# Mutating a minibinder against a winged helix-turn-helix regulator

A site rich in arginine and lysine poses a chemical problem: its long side chains offer both charge to pair with and hydrocarbon to cover, and burying a charge costs hydration. The site studied here, on a winged helix-turn-helix transcriptional regulator from Solidesulfovibrio sp., combined such residues with nonpolar patches and a proline-containing loop. All structures and binding effects were computed, and none was measured.

Target sequence: MTANDADSPEAAARRAGPCPVREVLDRIGDKWSVLVILNLGERGQTRFNELQRAVGGISKRMLSKSLQGLERDGLAARTVQAGRPPAVGYALTDLGQSLREPIAALASWATVHREAVAGARRAYDEAHTDASGAAGCGG

Starting binder, 89 residues: MKEELRKEVIELAKELLEKVKNDEDKKEIYEKLIEVLEKYDEYMEANGLDDSDDYIAILYEMEDKIDNPTEKDKKEFIKALEVMIEKLE

Here is the predicted structure of the unmutated complex.
């Protein structure tokens, strides 16, 4: 180990603990958290039940867990308006807003290139199914 | 059936409320909270429709806060339980 290794990405990761990129990927790899971020970004401050409806197909328990995760990461802010019943709502923080564009870009890339990726996969599988017989789940 | 589920949620919520007000053991409070939330989910599923009340978020949030709640958390939790009981009764 040399002094220059202390400035490498690997050395920085060891000093900082768990990989920050992996933590973000864990968040955006969770379908519900992504949908929550996108819906809050589109809607602004949104009440809990309205957000549940907007995301669609999410249970209240899963929505709560997703929102608490976002809140713990500083990506969403919770508000409670006193009353009977209390009104509970959420909005993205500035940090959460900054994550919308990377998420949308990744989603867009996946959508636009779905067929190209599938085509490449088919070509690879066909080439490795002919002579070798080792690859492919073509069928 | 739906009426029986509703009454069960009410009774569990009342037990939880008393445990919180009496500062009972955190493990017991946590276990009762899980019972309330699971039975509430079962009741809501049996009704087939969304409940439009936002207060329930406070109860689901408390699952992770029970070990070290702030005074504000505790007050919100108690109010949310009281509202749950009122709405279901």
């Amino acid at each position: 180990m040399t002094a220059n290794d202390a400035d490498s990405p690997e050395a920085a990761a060891r000093r900082a603990g768990p990989c920050p990129v992996r933590e973000v990927l864990d968040r955006i790899g969770d379908k519900w958290s992504v949908l929550v971020i996108l819906n809050l970004g589109e809607r602004g401050q949104t009440r809990f039940n309205e957000l549940q409806r907007a995301v669609g197909g999410i249970s209240k328990r899963m929505l709560s867990k997703s929102l608490q995760g976002l809140e713990r990461d500083g990506l969403a802010a919770r508000t409670v308006q006193a009353g009977r019943p209390p009104a509970v709502g959420y909005a993205l923080t500035d940090l959460g807003q900054s994550l919308r564009e990377p998420i949308a870009a990744l989603a867009s890339w996946a959508t636009v290139h779905r067929e190209a990726v599938a085509g490449a996969r088919r070509a690879y599988d066909e080439a490795h199914t002919d002579a070798s017989g080792a690859a492919g789940c073509g069928g | 059936m739906k009426e029986e589920l509703r009454k069960e949620v009410i009774e569990l919520a009342k037990e939880l409320l008393e445990k919180v007000k009496n500062d009972e053991d955190k493990k017991e409070i946590y276990e009762k909270l899980i019972e309330v939330l699971e039975k509430y989910d079962e009741y809501m599923e049996a009704n087939g429709l969304d409940d439009s009340d936002d207060y329930i978020a406070i109860l689901y949030e408390m699952e992770d806060k029970i070990d070290n709640p702030t005074e504000k958390d505790k007050k919100e939790f108690i109010k949310a339980l009281e509202v749950m009981i009122e709405k279901l009764e």

The binder was modelled with an acidic loop beside target Arg47 to Arg53, its third helix across the site, and its fourth helix near the target loop at Arg84 to Pro86. Each mutant was compared with the reference, the best design up to that point. Mutations always refer to the binder.

## Lys65→Glu and Glu82→Leu

Incorporating Lys65→Glu and Glu82→Leu was predicted to reduce affinity greatly. Binder Lys65, in helix 3, had lain near the like charge of target Arg78, while binder Glu82, in helix 4, only grazed target Arg84. Reversing the first charge might have relieved repulsion, but the mutant could not be placed reliably, and the old contacts did not explain why.

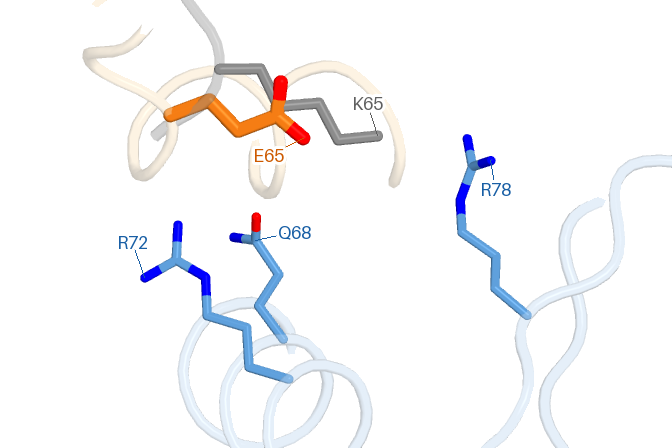
Lys65→Glu, overlaid on the earlier pose near target Gln68, Arg72 and Arg78, with the old side chain gray, the new one orange and target residues blue. The close-ups each come from a single predicted structure, whose polar contacts are dashed; the text counts only contacts that most of the models share.

## Tyr55→Phe and Ile58→Gly

For Tyr55→Phe with Ile58→Gly, the model expected binding to fall steeply. In helix 3, binder Tyr55 had rested on target Pro85 and Pro86, and binder Ile58 on target Pro86 and Val88. No dependable complex emerged. Phenylalanine keeps the ring, whereas glycine removes the side chain and destabilizes helices, making it the likelier cause.

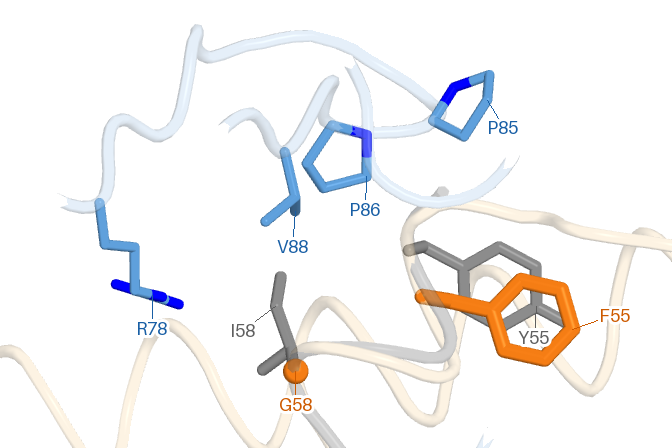
Tyr55→Phe and Ile58→Gly, overlaid on the earlier pose near target Pro85, Pro86 and Val88.

## Ile56→Tyr and Glu61→Leu

The mutant carrying Ile56→Tyr and Glu61→Leu was a far worse predicted binder than the reference. Binder Ile56 had touched target Phe48 and Lys60. Binder Glu61, also in helix 3, had lain against target Gln68, formed a salt bridge with Arg78 and hydrogen-bonded to Tyr90. Leucine can make neither polar interaction, which may explain the uncertain pose, although the bulkier tyrosine could have contributed.

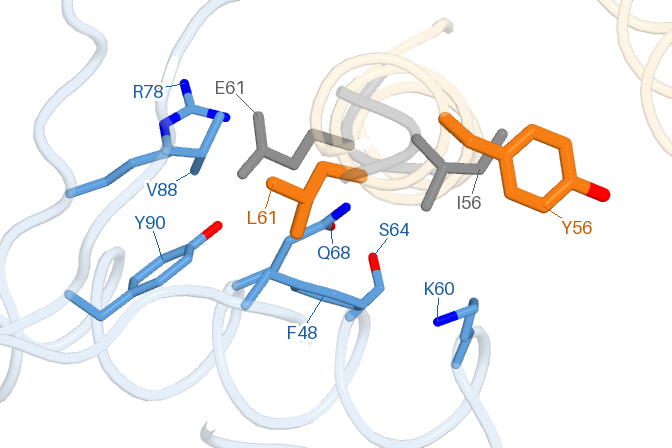
Ile56→Tyr and Glu61→Leu with target Phe48, Lys60, Arg78 and Tyr90.

## Asp54→Phe and Glu61→Ser

With Asp54→Phe and Glu61→Ser, predicted binding worsened sharply. Binder Asp54, in the loop, had paired with target Arg47, hydrogen-bonded to the Asn49 backbone and touched Ala87 and Val88. The binding mode became unresolved. A ring may have crowded this junction, and serine was probably too short to replace the glutamate's bonds.

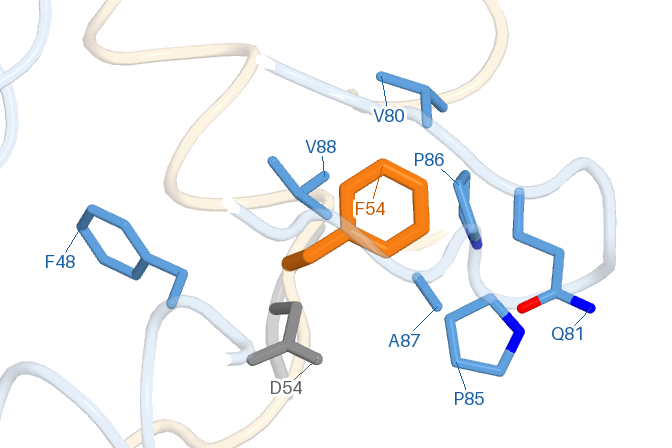
Asp54→Phe, overlaid on the earlier pose near target Phe48, Ala87 and Val88.

## Asp53→Tyr and Glu63→Asp

Introducing Asp53→Tyr and Glu63→Asp was predicted to weaken binding severely. Binder Asp53, in the loop, had bonded through its backbone to target Asn49, and binder Glu63, in helix 3, had formed salt bridges with target Arg61 and Lys65. No trustworthy pose remained. Tyrosine may have disturbed the loop, and aspartate suits helices less well than glutamate.

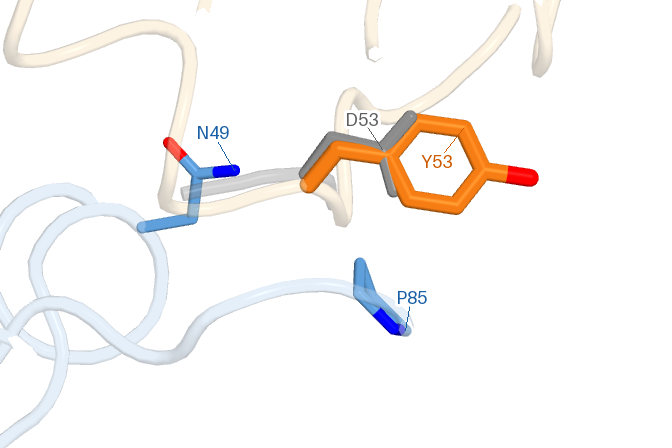
Asp53→Tyr with target Asn49 and Pro85.

## Ala57→Leu and Glu61→Asn

For Ala57→Leu with Glu61→Asn, the model anticipated a large fall in binding. Binder Ala57, in helix 3, had fitted against target Phe48 and Val88, where leucine may have lacked room. Asparagine removed the charge that had paired with target Arg78. Either could explain why the mutant was not docked with confidence.

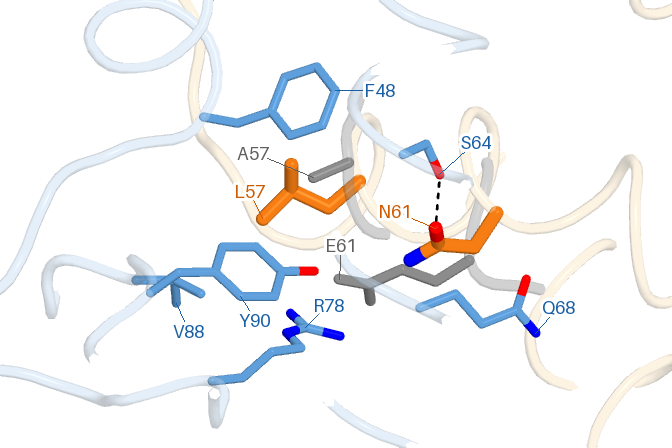
Ala57→Leu and Glu61→Asn with target Phe48, Arg78, Val88 and Tyr90.

## Asp54→Trp and Glu82→Ala

The Asp54→Trp, Glu82→Ala mutant was computed to be a worse binder than the reference. Its placement was again uncertain. Because binder Glu82 had scarcely reached the target, the more plausible cause was a bulky indole replacing the small polar residue between target Arg47, Asn49 and Val88.

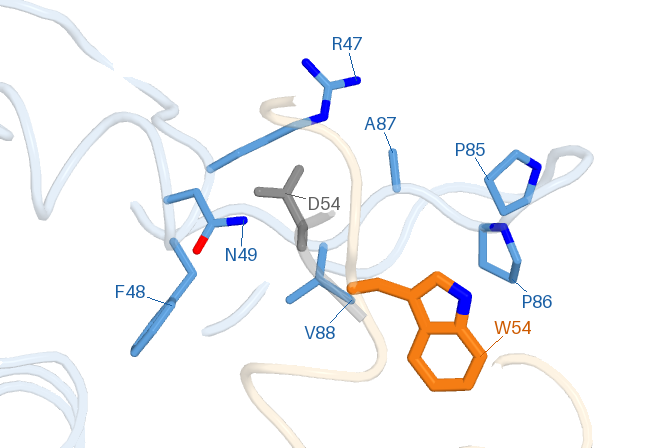
Asp54→Trp with target Arg47, Asn49 and Val88.

## Asp64→Leu and Lys79→Tyr

With Asp64→Leu and Lys79→Tyr, predicted binding improved. Binder Asp64, in helix 3, had merely brushed target Gln68, whereas leucine lay against both Lys65 and Gln68, presumably covering their methylene groups. Binder Lys79, in helix 4, had made no persistent contact; tyrosine rested on target Pro86 and hydrogen-bonded to the Gly83 backbone. Together these gains apparently outweighed lost packing of binder Asp54 on target Ala87 and binder Ile58 on target Pro86. This mutant became the reference.

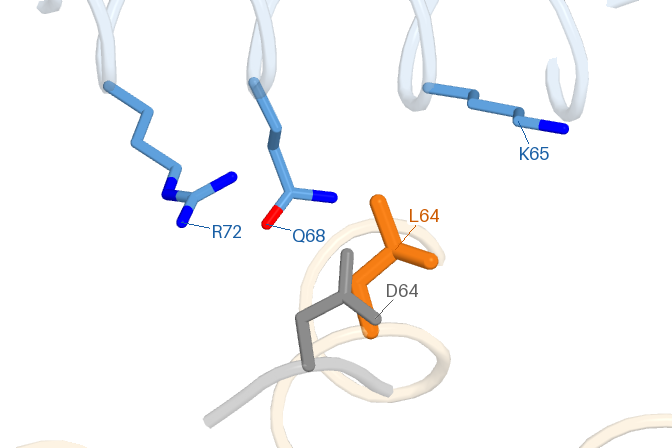
Asp64→Leu with target Lys65, Gln68 and Arg72.

## Ile34→Tyr and Ile58→Glu

Incorporating Ile34→Tyr and Ile58→Glu was predicted to lower affinity substantially. Binder Ile34, in helix 2, had hardly touched target Arg61, while binder Ile58 had packed against target Val88. No reliable pose was found. A carboxylate would be poorly accommodated beside valine, although the tyrosine might also have disturbed the binder's fold.

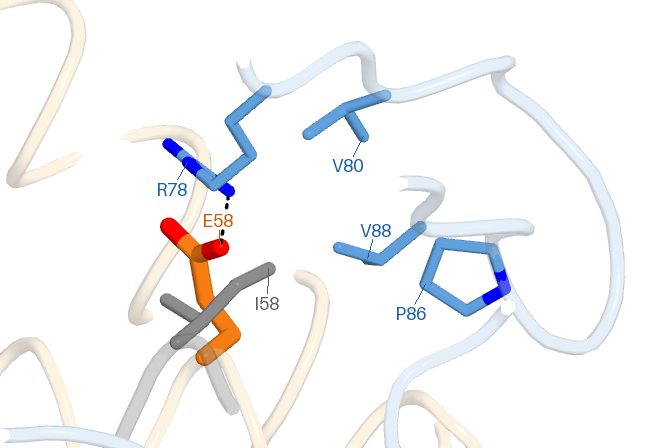
Ile58→Glu with target Arg78, Pro86 and Val88.

## Asp53→Glu and Glu86→Arg

For Asp53→Glu with Glu86→Arg, the model expected binding to drop sharply. Binder Asp53 had contacted target Asn49 and Pro85, and binder Glu86, in helix 4, had formed a salt bridge with target Arg84. Arginine would turn that attraction into repulsion, and the longer acid may have unsettled the loop. The complex was left undefined.

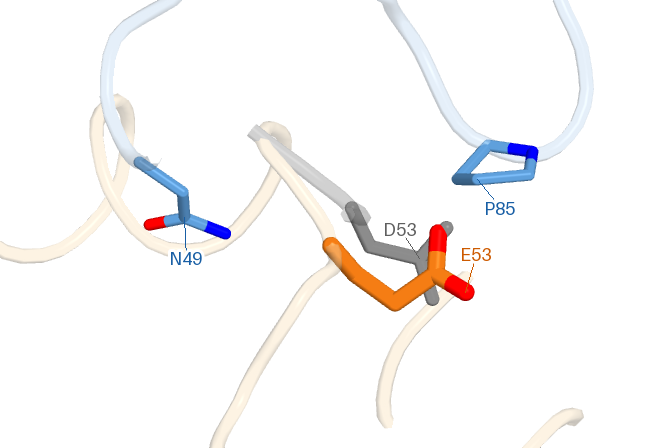
Asp53→Glu with target Asn49 and Pro85.

## Ile56→Ala and Leu64→Ala

The mutant bearing Ile56→Ala and Leu64→Ala was a poorer predicted binder than the reference. Binder Ala56 lost the packing on target Phe48 and Lys60, and binder Ala64 only skimmed target Gln68. Binder Asp54 also lost its hydrogen bonds to the target backbone. Despite some new contacts elsewhere, methyl groups seemed too small to maintain the interface.

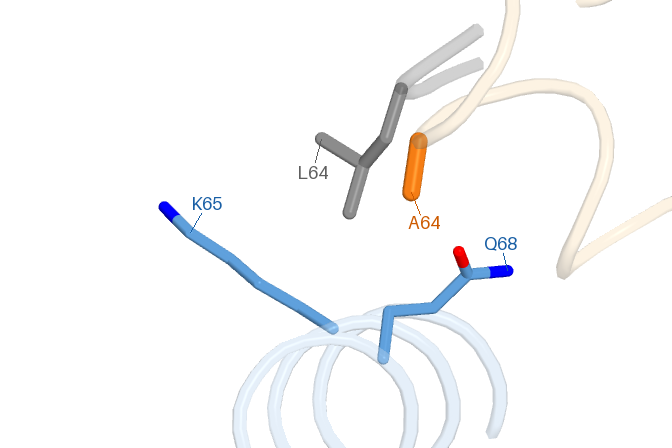
Leu64→Ala with target Lys65 and Gln68.

## Asp54→Ser, Tyr55→Phe and Leu64→Ile

With Asp54→Ser, Tyr55→Phe and Leu64→Ile, predicted binding improved greatly. Binder Ser54 gave up the salt bridge to target Arg47 and the bonds to the Phe48 and Asn49 backbone, instead touching Val88 and bonding to its backbone. Binder Phe55 stayed on the target's prolines, and binder Ile64 on target Lys65 and Gln68. Binder Glu61 gained a backbone hydrogen bond to target Gln68, and binder Tyr79 gained packing on target Arg84.

A small neutral residue may have seated the loop more easily, but no mutation was isolated, and the contacts did not account for the size of the gain. All three were carried forward.

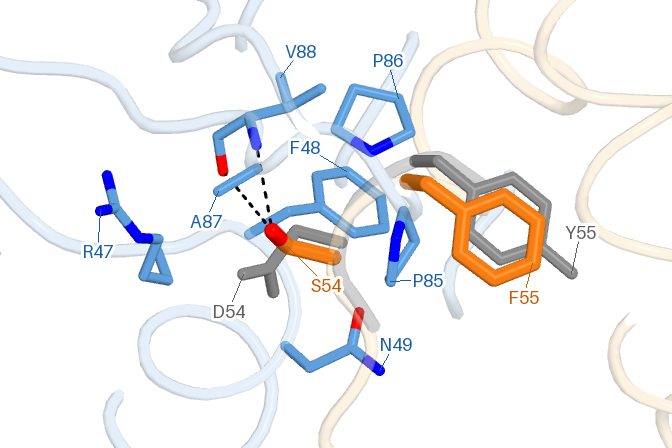
Asp54→Ser and Tyr55→Phe with target Arg47, Pro85, Pro86 and Val88.

## Ile58→Val and Glu86→Ala

Introducing Ile58→Val and Glu86→Ala was predicted to reduce affinity markedly. Valine shortened the side chain that had met target Val88, and alanine removed the partner of target Arg84. The mutant had no well-defined pose, suggesting that at least one of these contacts mattered.

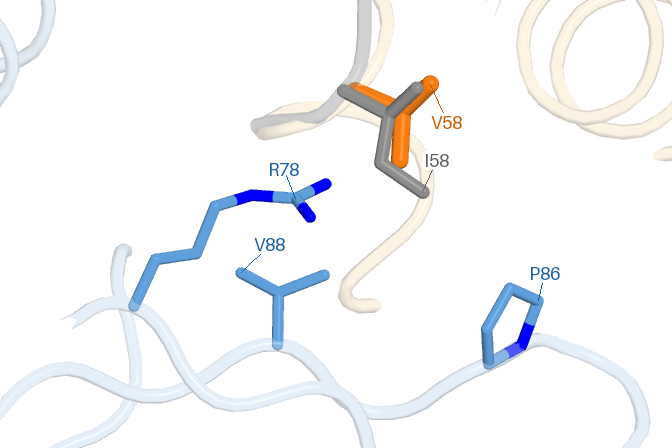
Ile58→Val with target Arg78, Pro86 and Val88.

## Ser54→Asp, Glu61→His and Glu76→Phe

For Ser54→Asp, Glu61→His and Glu76→Phe, the model expected a large decline in binding. Binder Asp54 restored the salt bridge to target Arg47. Binder His61 hydrogen-bonded to target Arg78 but lost Gln68 and Tyr90, while binder Phe76, in helix 4, moved onto target Val80 and Ala82. Both replaced glutamates had formed salt bridges with target Arg78, and leaving it without them plausibly cost more than the new contacts returned.

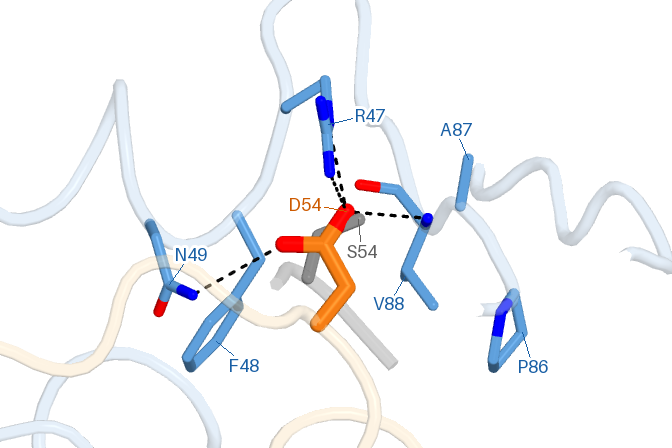
Ser54→Asp with target Arg47, Asn49 and Val88.

## Glu63→Thr and Tyr79→Phe

The Glu63→Thr, Tyr79→Phe mutant was a better predicted binder than the reference. Binder Thr63 made no lasting contact, abandoning the salt bridge to target Arg61. Binder Phe79 lost the hydrogen bonds to target Gly83 and Arg84 but kept the packing on Arg84 and Pro86, so the ring appeared to matter more than the hydroxyl.

The binder's loop also rearranged: Asp50 bonded to target Asn49, Asp53 met target Pro85 and Ala87, and Ser54 left target Val88 for the Phe48 and Asn49 backbone. This may have contributed, since the local losses did not explain the gain. The mutant became the reference.

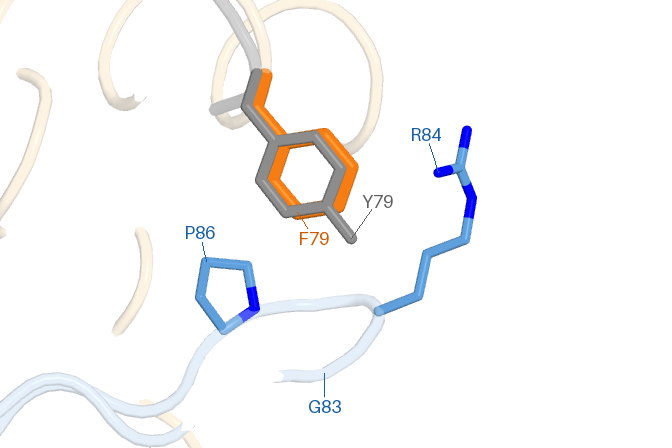
Tyr79→Phe with target Gly83, Arg84 and Pro86.

## Ser54→Asn, Ile64→Phe and Glu86→Leu

With Ser54→Asn, Ile64→Phe and Glu86→Leu, predicted binding deteriorated greatly. Binder Asn54 retained serine's hydrogen bonds but no longer packed on target Phe48 or Asn49, and binder Asp53 lost its backbone bond to target Val88. Binder Phe64 added target Arg61 to its contacts, while binder Leu86 lost target Arg84. The broader aromatic contact apparently failed to offset a loosened loop and a missing salt bridge.

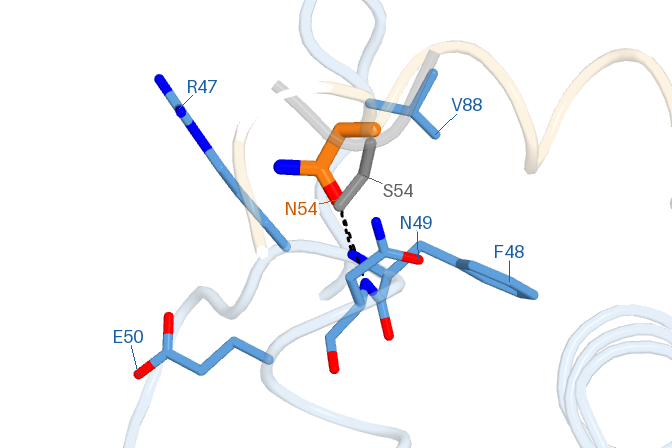
Ser54→Asn with target Arg47, Phe48 and Asn49.

## What the predictions favored

The best design carried Asp54→Ser, Tyr55→Phe, Glu63→Thr, Asp64→Ile and Lys79→Phe. It had a confidently modelled interface and was predicted to bind far better than the starting binder.

Final sequence: MKEELRKEVIELAKELLEKVKNDEDKKEIYEKLIEVLEKYDEYMEANGLDDSDSFIAILYEMTIKIDNPTEKDKKEFIFALEVMIEKLE

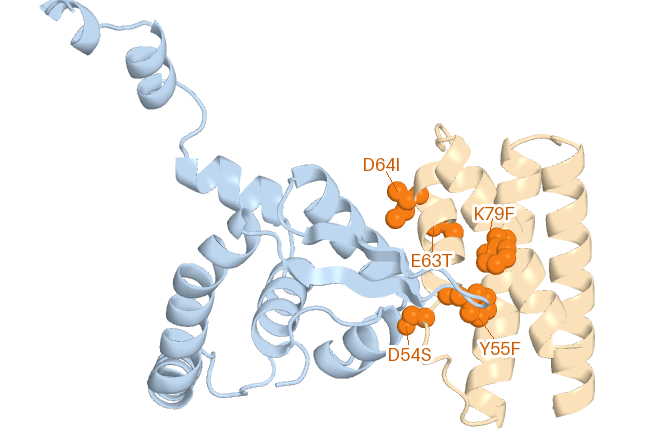
The final complex, with the target pale blue, the binder pale orange and side chains differing from the start as orange spheres.

Because mutations were always combined, preferences at single positions remained inferences. The predictions favored nonpolar coverage by the binder: aromatic rings at 55 and 79 against the target's proline loop, isoleucine at 56 and 58 against target Lys60 and Val88, alanine at 57 against target Phe48, and leucine or isoleucine at 64 across target Ser64, Lys65 and Gln68. In the binder's loop, they favored aspartate at 53 and a small serine at 54, within hydrogen-bonding reach of the target backbone.

Acids were favored selectively. Every mutant replacing binder Glu61, which engaged target Arg78 and Tyr90, or binder Glu86, which paired with target Arg84, had much weaker predicted binding. Binder Glu76 also paired with target Arg78 in the best design, whereas the salt bridges from binder positions 54 and 63 were dispensable. The predictions argued against bulky residues in the binder's loop, shrinking its nonpolar contacts, placing charge against target Val88, and depriving target Arg78 or Arg84 of an acidic partner.